Side-chain substitutions in a minibinder against a Vibrio DUF3718 protein

The target, a DUF3718 domain-containing protein from Vibrio, or possibly one domain of it: MGKIIISLLFLTNLSHANEMVNEYKKLSSDFIVEYIKGSDNAKEIALKQLDVDPSDSAALLRLSISLDDKQCKNIKNYYLELGSENEIQDISRAIIQRRCHFK

The starting binder, 92 residues long: MRRRRRRRKRAFSEAEFELLVKAFREMMEELERRFPGNASKFNQANSLIEFYFLEFIERLRDEPELPDEELERRLERFIRRNVERAVRIVRR

Here is the predicted structure of the unmutated complex.
């Protein structure tokens, strides 16, 4: 009984983790391809990922490096709430602050 | 007049594009090997590599096109240094 439950939980967790890595690889590859081309699609990829998971630090970084001047008003409240819990957040904050001239 | 938009000074050649994309995908594969079964740490390390790679791309845009062999050498150095850097940061 316990061996079956443990085995099912392990298989479920491993499959889910593998699917997430594959999804991140695809998004990352697509983002880089579009960025090298100079395509606005790079920004759209970052926005879609952040809509799916607002706490996704990778999506935040992708968005922060894709920002243009028009988006600065829309991101101000998010910038004010942005933490400093890891280097990715620190990098994103610095980019947003510089691009949008925030204090 | 002084406020010029940041313009891309040149498009990448097909050879440059293929080398850049290949190098980035190789880095993703190495990060996957470093963080097997750990989607969170993989994604964190991968996003750092994206950021460092975009800086590399922008510097490359500001330069004349390199011979393919020179670009390959620069990419090899970039990969070696920045994969290790990203892994160290994420493992802290």
């Amino acid at each position: 009984m316990g061996k079956i439950i443990i085995s099912l939980l392990f298989l479920t967790n491993l499959s889910h983790a593998n699917e997430m890595v594959n999804e991140y690889k695809k998004l990352s590859s697509d983002f880089i391809v579009e960025y090298i081309k100079g395509s606005d699609n790079a920004k759209e990829i970052a926005l879609k990922q952040l809509d799916v998971d607002p706490s996704d630090s990778a999506a935040l970084l992708r968005l922060s490096i894709s920002l243009d001047d028009k988006q600065c008003k829309n991101i101000k409240n998010y910038y004010l709430e942005l933490g400093s819990e890891n280097e990715i957040q620190d990098i994103s904050r610095a980019i947003i602050q510089r691009r949008c001239h925030f204090k | 007049m002084r406020r010029r938009r940041r313009r891309r000074k040149r498009a990448f050649s097909e050879a440059e594009f293929e080398l850049l994309v290949k190098a980035f995908r190789e880095m993703m594969e190495e990060l996957e090997r470093r963080f097997p079964g750990n989607a969170s740490k993989f994604n964190q390390a991968n996003s750092l590599i994206e950021f460092y790679f975009l800086e590399f791309i922008e510097r490359l845009r500001d330069e004349p096109e390199l011979p393919d062999e020179e670009l390959e050498r620069r990419l090899e150095r970039f990969i070696r240094r920045n994969v290790e850097r990203a892994v160290r940061i994420v493992r802290r």

The site is largely helical. Binder helix 1 follows the target stretch from V21 to K37. Helix 2 shares that stretch and also reaches target L61, R62, I65, I88, I91 and I95. Nothing here has been made or assayed, so all structures and binding effects are computed.

Each variant is built from and compared with the reference, the best design so far. Target residues are labelled as such, and all others belong to the binder.

1. Q44H replaces a helix 2 glutamine that only grazes target I88. This variant is predicted to bind better and becomes the reference. H44 rests against target I88, so its flat ring probably offers that hydrophobic side chain a better surface than the flexible amide does.

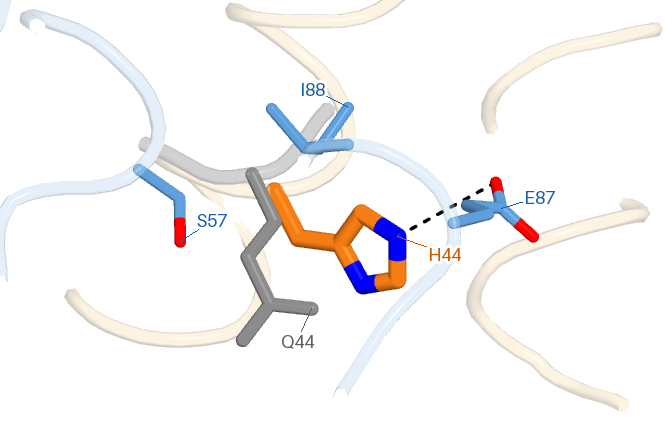
Q44H near target S57, E87 and I88, with the old side chain gray, the new one orange and target residues blue. Dashes in these pictures mark polar contacts in a single prediction; the text follows the consensus of the predictions, so the two can differ.

2. F17Y and E50W come together. F17, in helix 1, touches target V33, I36 and K37. E50, in helix 2, hydrogen-bonds to target S28, touches target I32 and forms a salt bridge with target R62. Here predicted binding falls sharply. Y17 keeps the same partners, while W50 trades the polar bonds for packing, including against target F31, L61 and I65, and the binder shifts position. Added bulk and lost charge at 50 are the likelier causes.

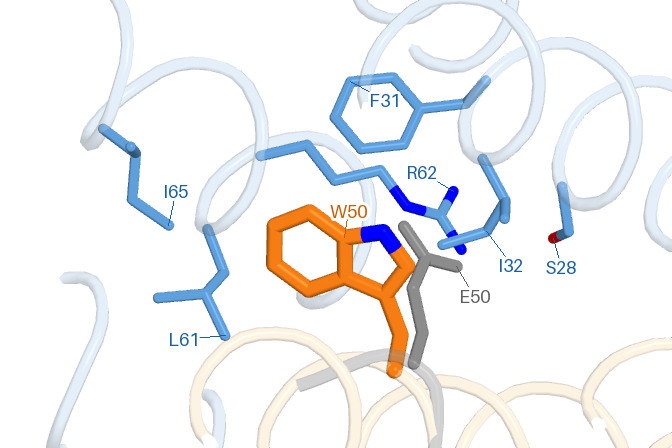
E50W among target S28, F31, I32, L61, R62 and I65.

3. N43L changes a helix 2 residue lying against target Y24, and I89N a helix 3 residue brushing target E87. The pair is likely detrimental to binding. L43 touches target M20, Y24 and D53, and N89 hydrogen-bonds to target E87. However, E32, A39 and F42 lose packing against target V21, M20 and Y24, respectively, which may outweigh the gains.

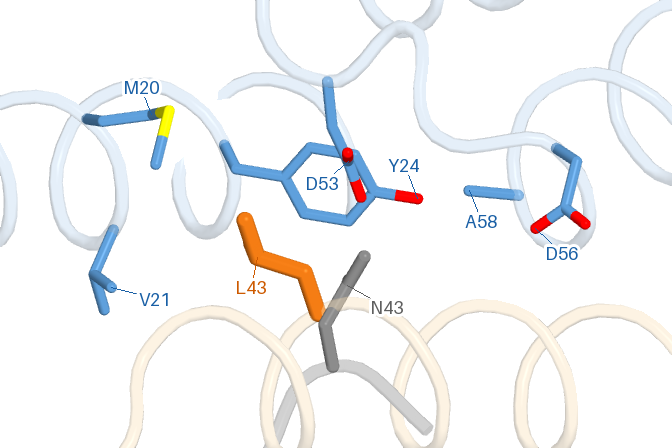
N43L with target M20, V21, Y24, D53, D56 and A58.

4. F12I alters a loop residue touching target I36. The variant is expected to bind worse. I12 still reaches target I36, but F17 loses target K37, and R61 loses its hydrogen bond to the backbone of target Y35. The larger ring may brace this end of the interface.

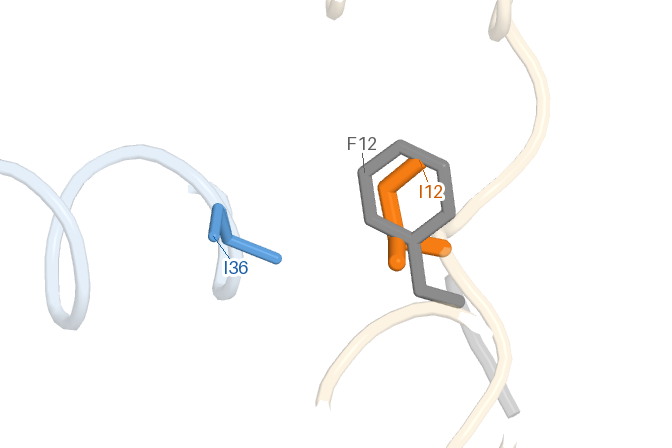
F12I beside target I36.

5. F51Q replaces a helix 2 ring nestled against target I91 and I95. The substitution lowers predicted binding. Q51 touches target L61 instead, and a polar amide is probably a poor match for this hydrophobic patch.

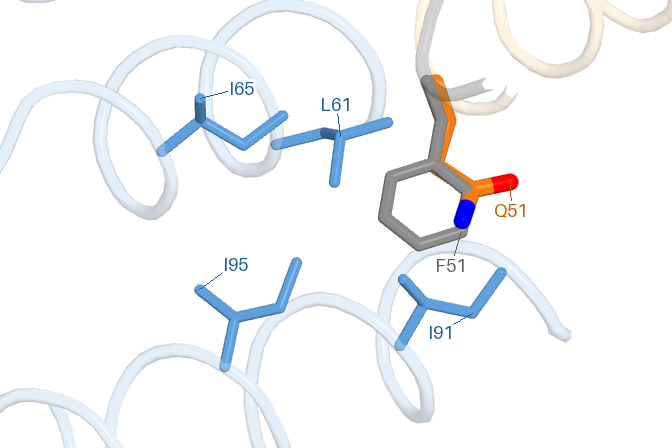
F51Q with target L61, I65, I91 and I95.

6. G37D changes a loop glycine skimming target A17, and F42Y a helix 2 ring contacting target V21, Y24 and K25. Relative to the reference, these are likely to harm binding. D37 finds no lasting partner, Y42 loses target Y24, and nearby packing thins. Either the added hydroxyl or the loss of glycine's flexibility could be responsible.

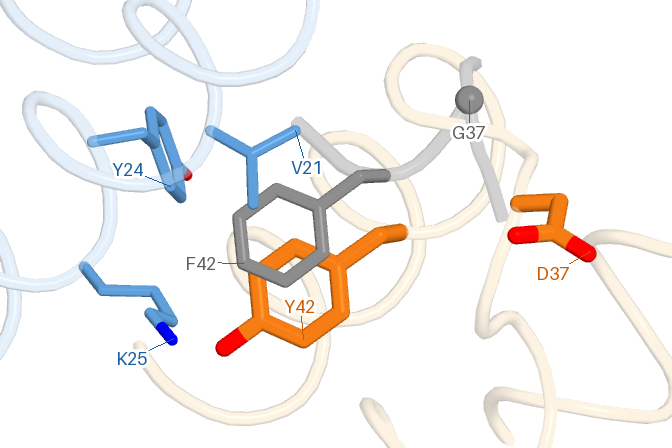
F42Y and G37D, with target V21, Y24 and K25.

7. N43K and F51Y alter the residues touching target Y24 and target I91 and I95, respectively. This variant is predicted to bind worse. K43 keeps target Y24 and adds a backbone hydrogen bond to it. Y51 touches target L61 and I91 but loses target I95. As with glutamine, a polar group may be unwelcome at 51, though lysine could share the blame.

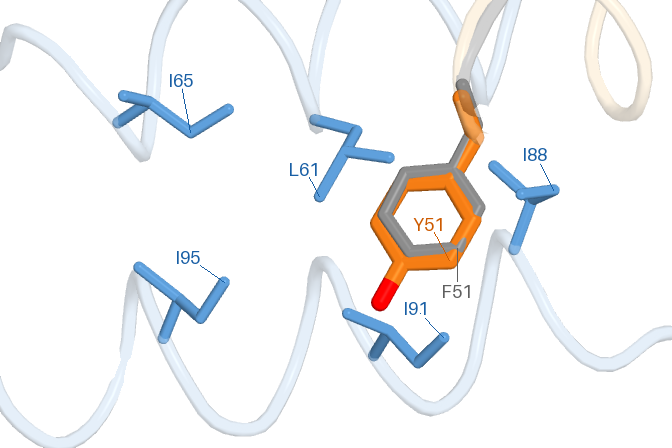
F51Y among target L61, I65, I88, I91 and I95.

8. N43I changes the same neighbor of target Y24, while I57D replaces a helix 2 residue contacting target Y35 and I36. Here predicted binding rises, and both substitutions join H44 in the reference. D57 merely brushes target I36, but I43, N46 and S47 all hydrogen-bond to target Y24, I43 through its backbone. That network may help, although parts of it also appear in the poorer L43 and K43 variants. Neither substitution can be credited alone.

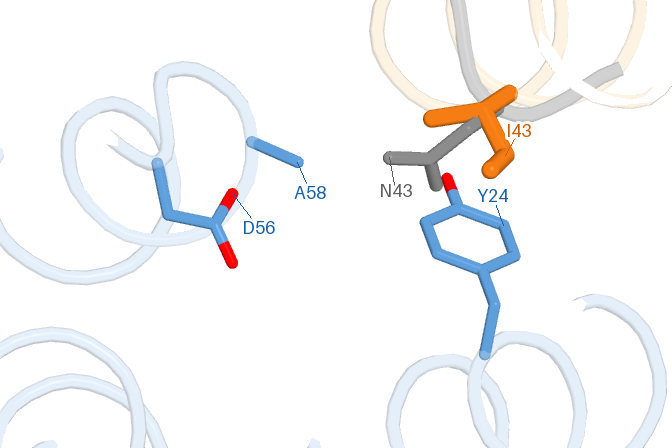
N43I with target Y24, D56 and A58.

9. E58D shortens a helix 2 acid that touches and hydrogen-bonds to target Y35. It is likely neutral for binding, and the reference stands. D58 keeps both interactions, suggesting that either length can reach the tyrosine.

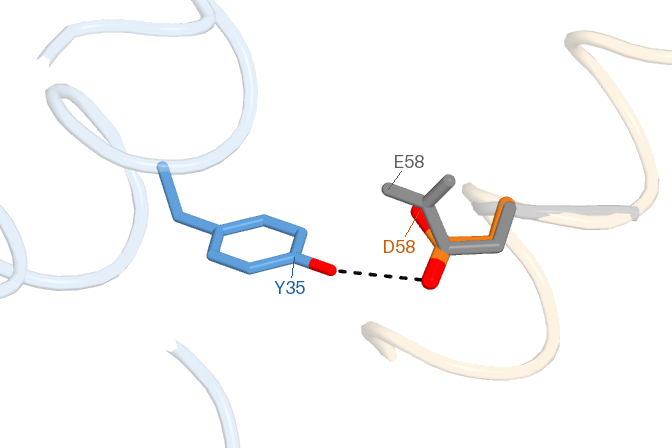
E58D beside target Y35.

10. E50Q neutralizes the acid that bridges to target R62 and hydrogen-bonds to target Y24 and S28. L54F enlarges a helix 2 residue seated among target F31, I32, Y35 and I65. The variant is expected to bind far worse. Q50 has a hydrogen bond to target R62 in place of those polar bonds, and F54 retains only target Y35 and I65. Lost charge pairing and crowding are both plausible causes.

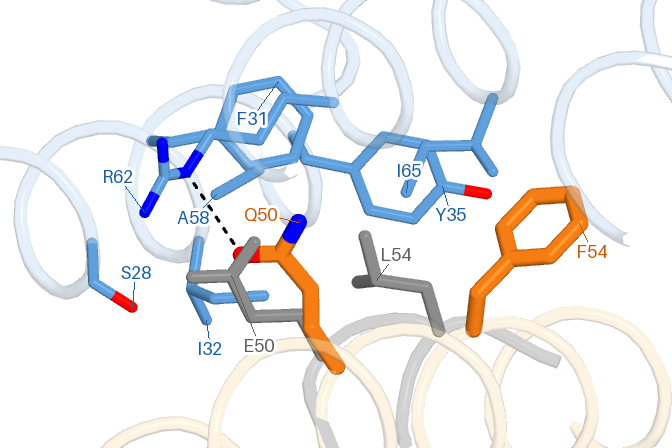
E50Q and L54F with target S28, F31, I32, Y35, A58, R62 and I65.

11. R25V removes a helix 1 arginine that hydrogen-bonds to target S29, and F53I a helix 2 ring against target I32. Predicted binding holds steady, and neither is kept. V25 has no persistent partner and I53 hardly reaches target I32. New bonds from H44 to target E87 and from E58 to target R99 may compensate.

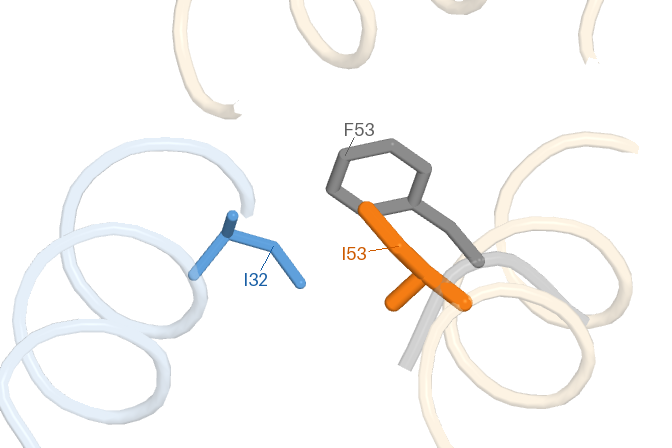
F53I beside target I32.

12. F42M and F51M replace two rings, one against target V21, Y24 and K25, the other against target L61, I65, I91 and I95. Together they are likely very damaging to binding. M42 only skims target V21 and K25, while M51 keeps its partners except target I65. Hydrophobicity alone seems insufficient, and a ring's breadth and rigidity may matter at one or both positions.

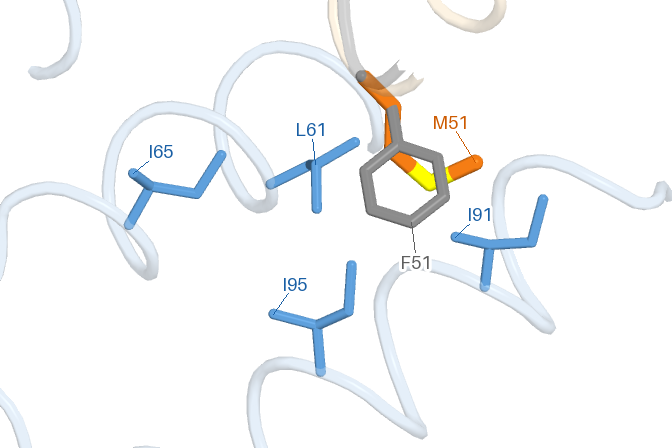
F51M with target L61, I65, I91 and I95.

13. E29D shortens a helix 1 acid with no regular target contact, and L54T shrinks the residue among target F31, I32, Y35 and I65. This variant is predicted to bind better, and both are carried forward. D29 forms a salt bridge with target K25, while T54 keeps target Y35 and I65. H44 gains a hydrogen bond to target E87, and R61 one to the backbone of target Y35. The new charge pair, an easier fit at 54, or both could explain the improvement.

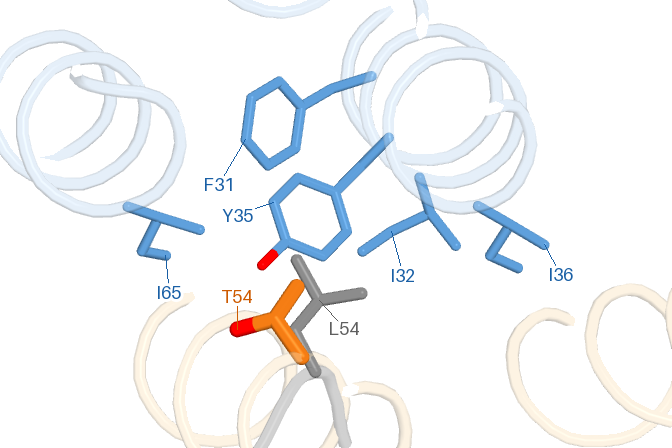
L54T among target F31, I32, Y35, I36 and I65.

14. R92V replaces the binder's terminal arginine, which forms a salt bridge with target E87. Here computed binding stays level, and the reference is unchanged. V92 makes no lasting contact, so a bridge from a presumably mobile chain end seems to contribute little.

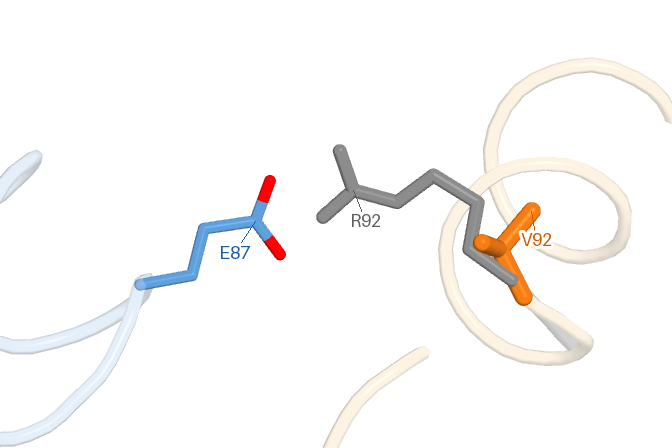
R92V near target E87.

15. A39D changes a helix 2 alanine grazing target M20 and V21, and E50D shortens the acid bonded to target S28 and R62. The pair is likely strongly detrimental to binding. D39 brings a charge against hydrophobic target V21, and H44 loses its bond to target E87. D50 keeps both polar bonds but no longer lies along target R62. The misplaced charge or the shorter reach may be costly, though the contacts do not fully explain so large a drop.

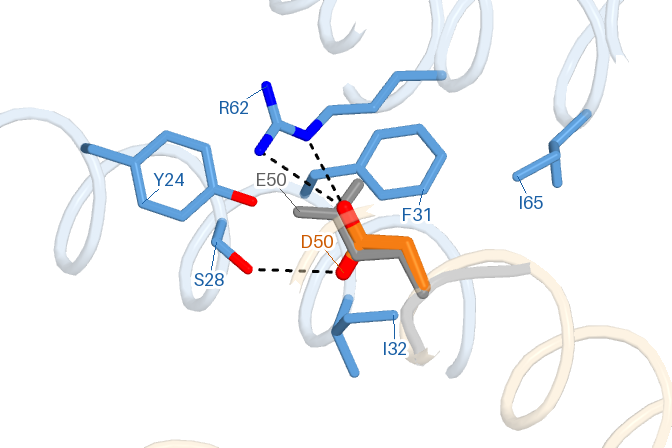
E50D with target Y24, S28, F31, I32, R62 and I65.

16. E55Y replaces a helix 2 acid bridging to target R98, and D57N neutralizes one that brushes target I36. The variant is expected to bind far worse. Y55 finds no stable partner, N57 only grazes target Y35 and I36, and I43 and N46 lose their hydrogen bonds to target Y24. The lost salt bridge is a natural suspect, but the charge at 57 may matter too.

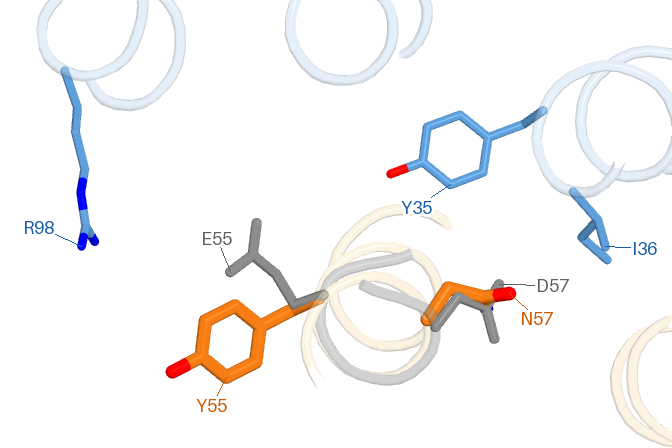
D57N and E55Y with target Y35, I36 and R98.

17. S47T adds a methyl group to a helix 2 serine that hydrogen-bonds to target Y24 and touches target I88. Predicted binding is about unchanged, so serine stays. T47 keeps those partners and adds target A58 and L61, but D29 loses its bridge to target K25 and F24 loses target S28. Gains and losses may cancel.

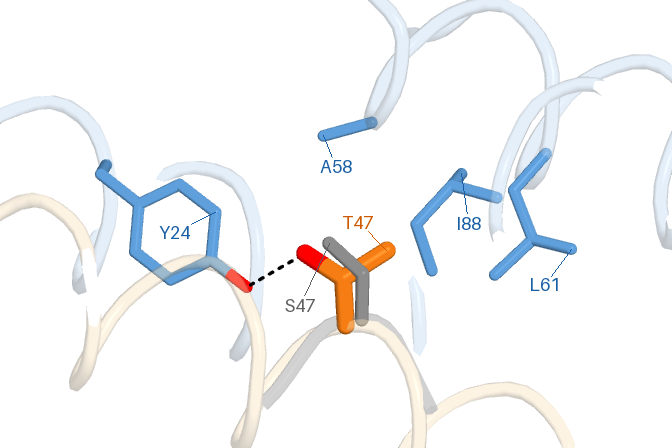
S47T with target Y24, A58, L61 and I88.

18. R4Y changes a loop residue with no sustained target contact, and A39G trims the alanine skimming target M20 and V21. These are likely neutral for binding and are not adopted. Y4 also lacks a partner and G39 just brushes target V21, so there is probably little to lose at either position.

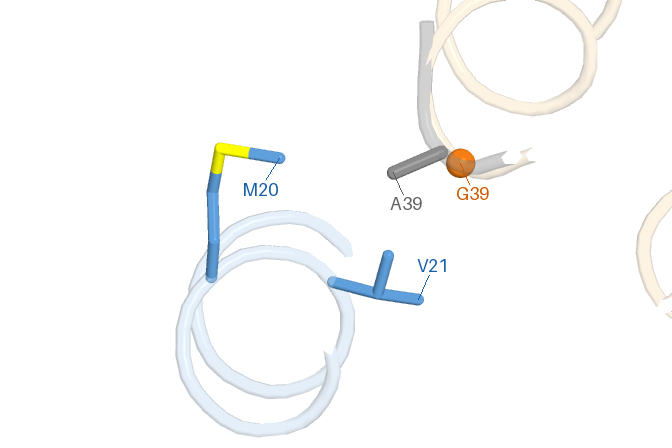
A39G near target M20 and V21.

The best design is variant 13, carrying E29D, N43I, Q44H, L54T and I57D. It is predicted to bind far better than the start, and its interface is modelled with confidence.

Its sequence: MRRRRRRRKRAFSEAEFELLVKAFREMMDELERRFPGNASKFIHANSLIEFYFTEFDERLRDEPELPDEELERRLERFIRRNVERAVRIVRR

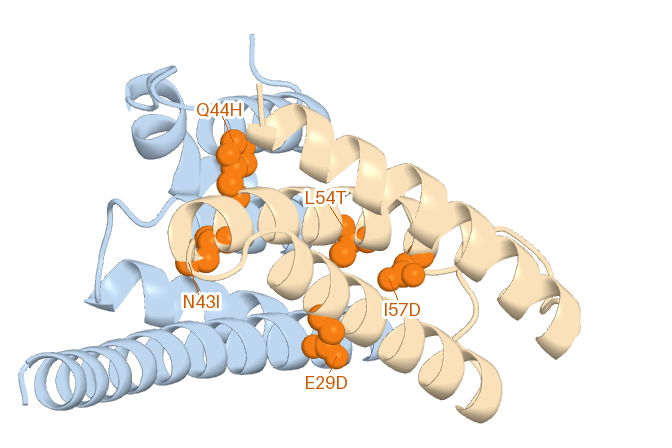
The final complex, with the target pale blue, the binder pale orange and side chains that differ from the start shown as orange spheres.

The predictions favor a binder whose helix 2 combines aromatic packing with well-placed acids. Single substitutions support phenylalanine at 51 for the patch around target L61, I91 and I95, histidine at 44 against target I88, and phenylalanine at 12 against target I36. Paired substitutions, which are less conclusive, support F42 against target V21, Y24 and K25, E50 for target S28 and R62, and E55 for target R98. They also favor I43 with D57, alongside hydrogen bonding to target Y24, and the small T54 with D29, which pairs with target K25.

Positions 47, 58 and 92 tolerate the changes tried, as do 25 with 53 and 4 with 39. The predictions argue against polar groups at 51, against replacing F42, E50 or E55, and, more tentatively, against a ring at 54 or an acid at 39.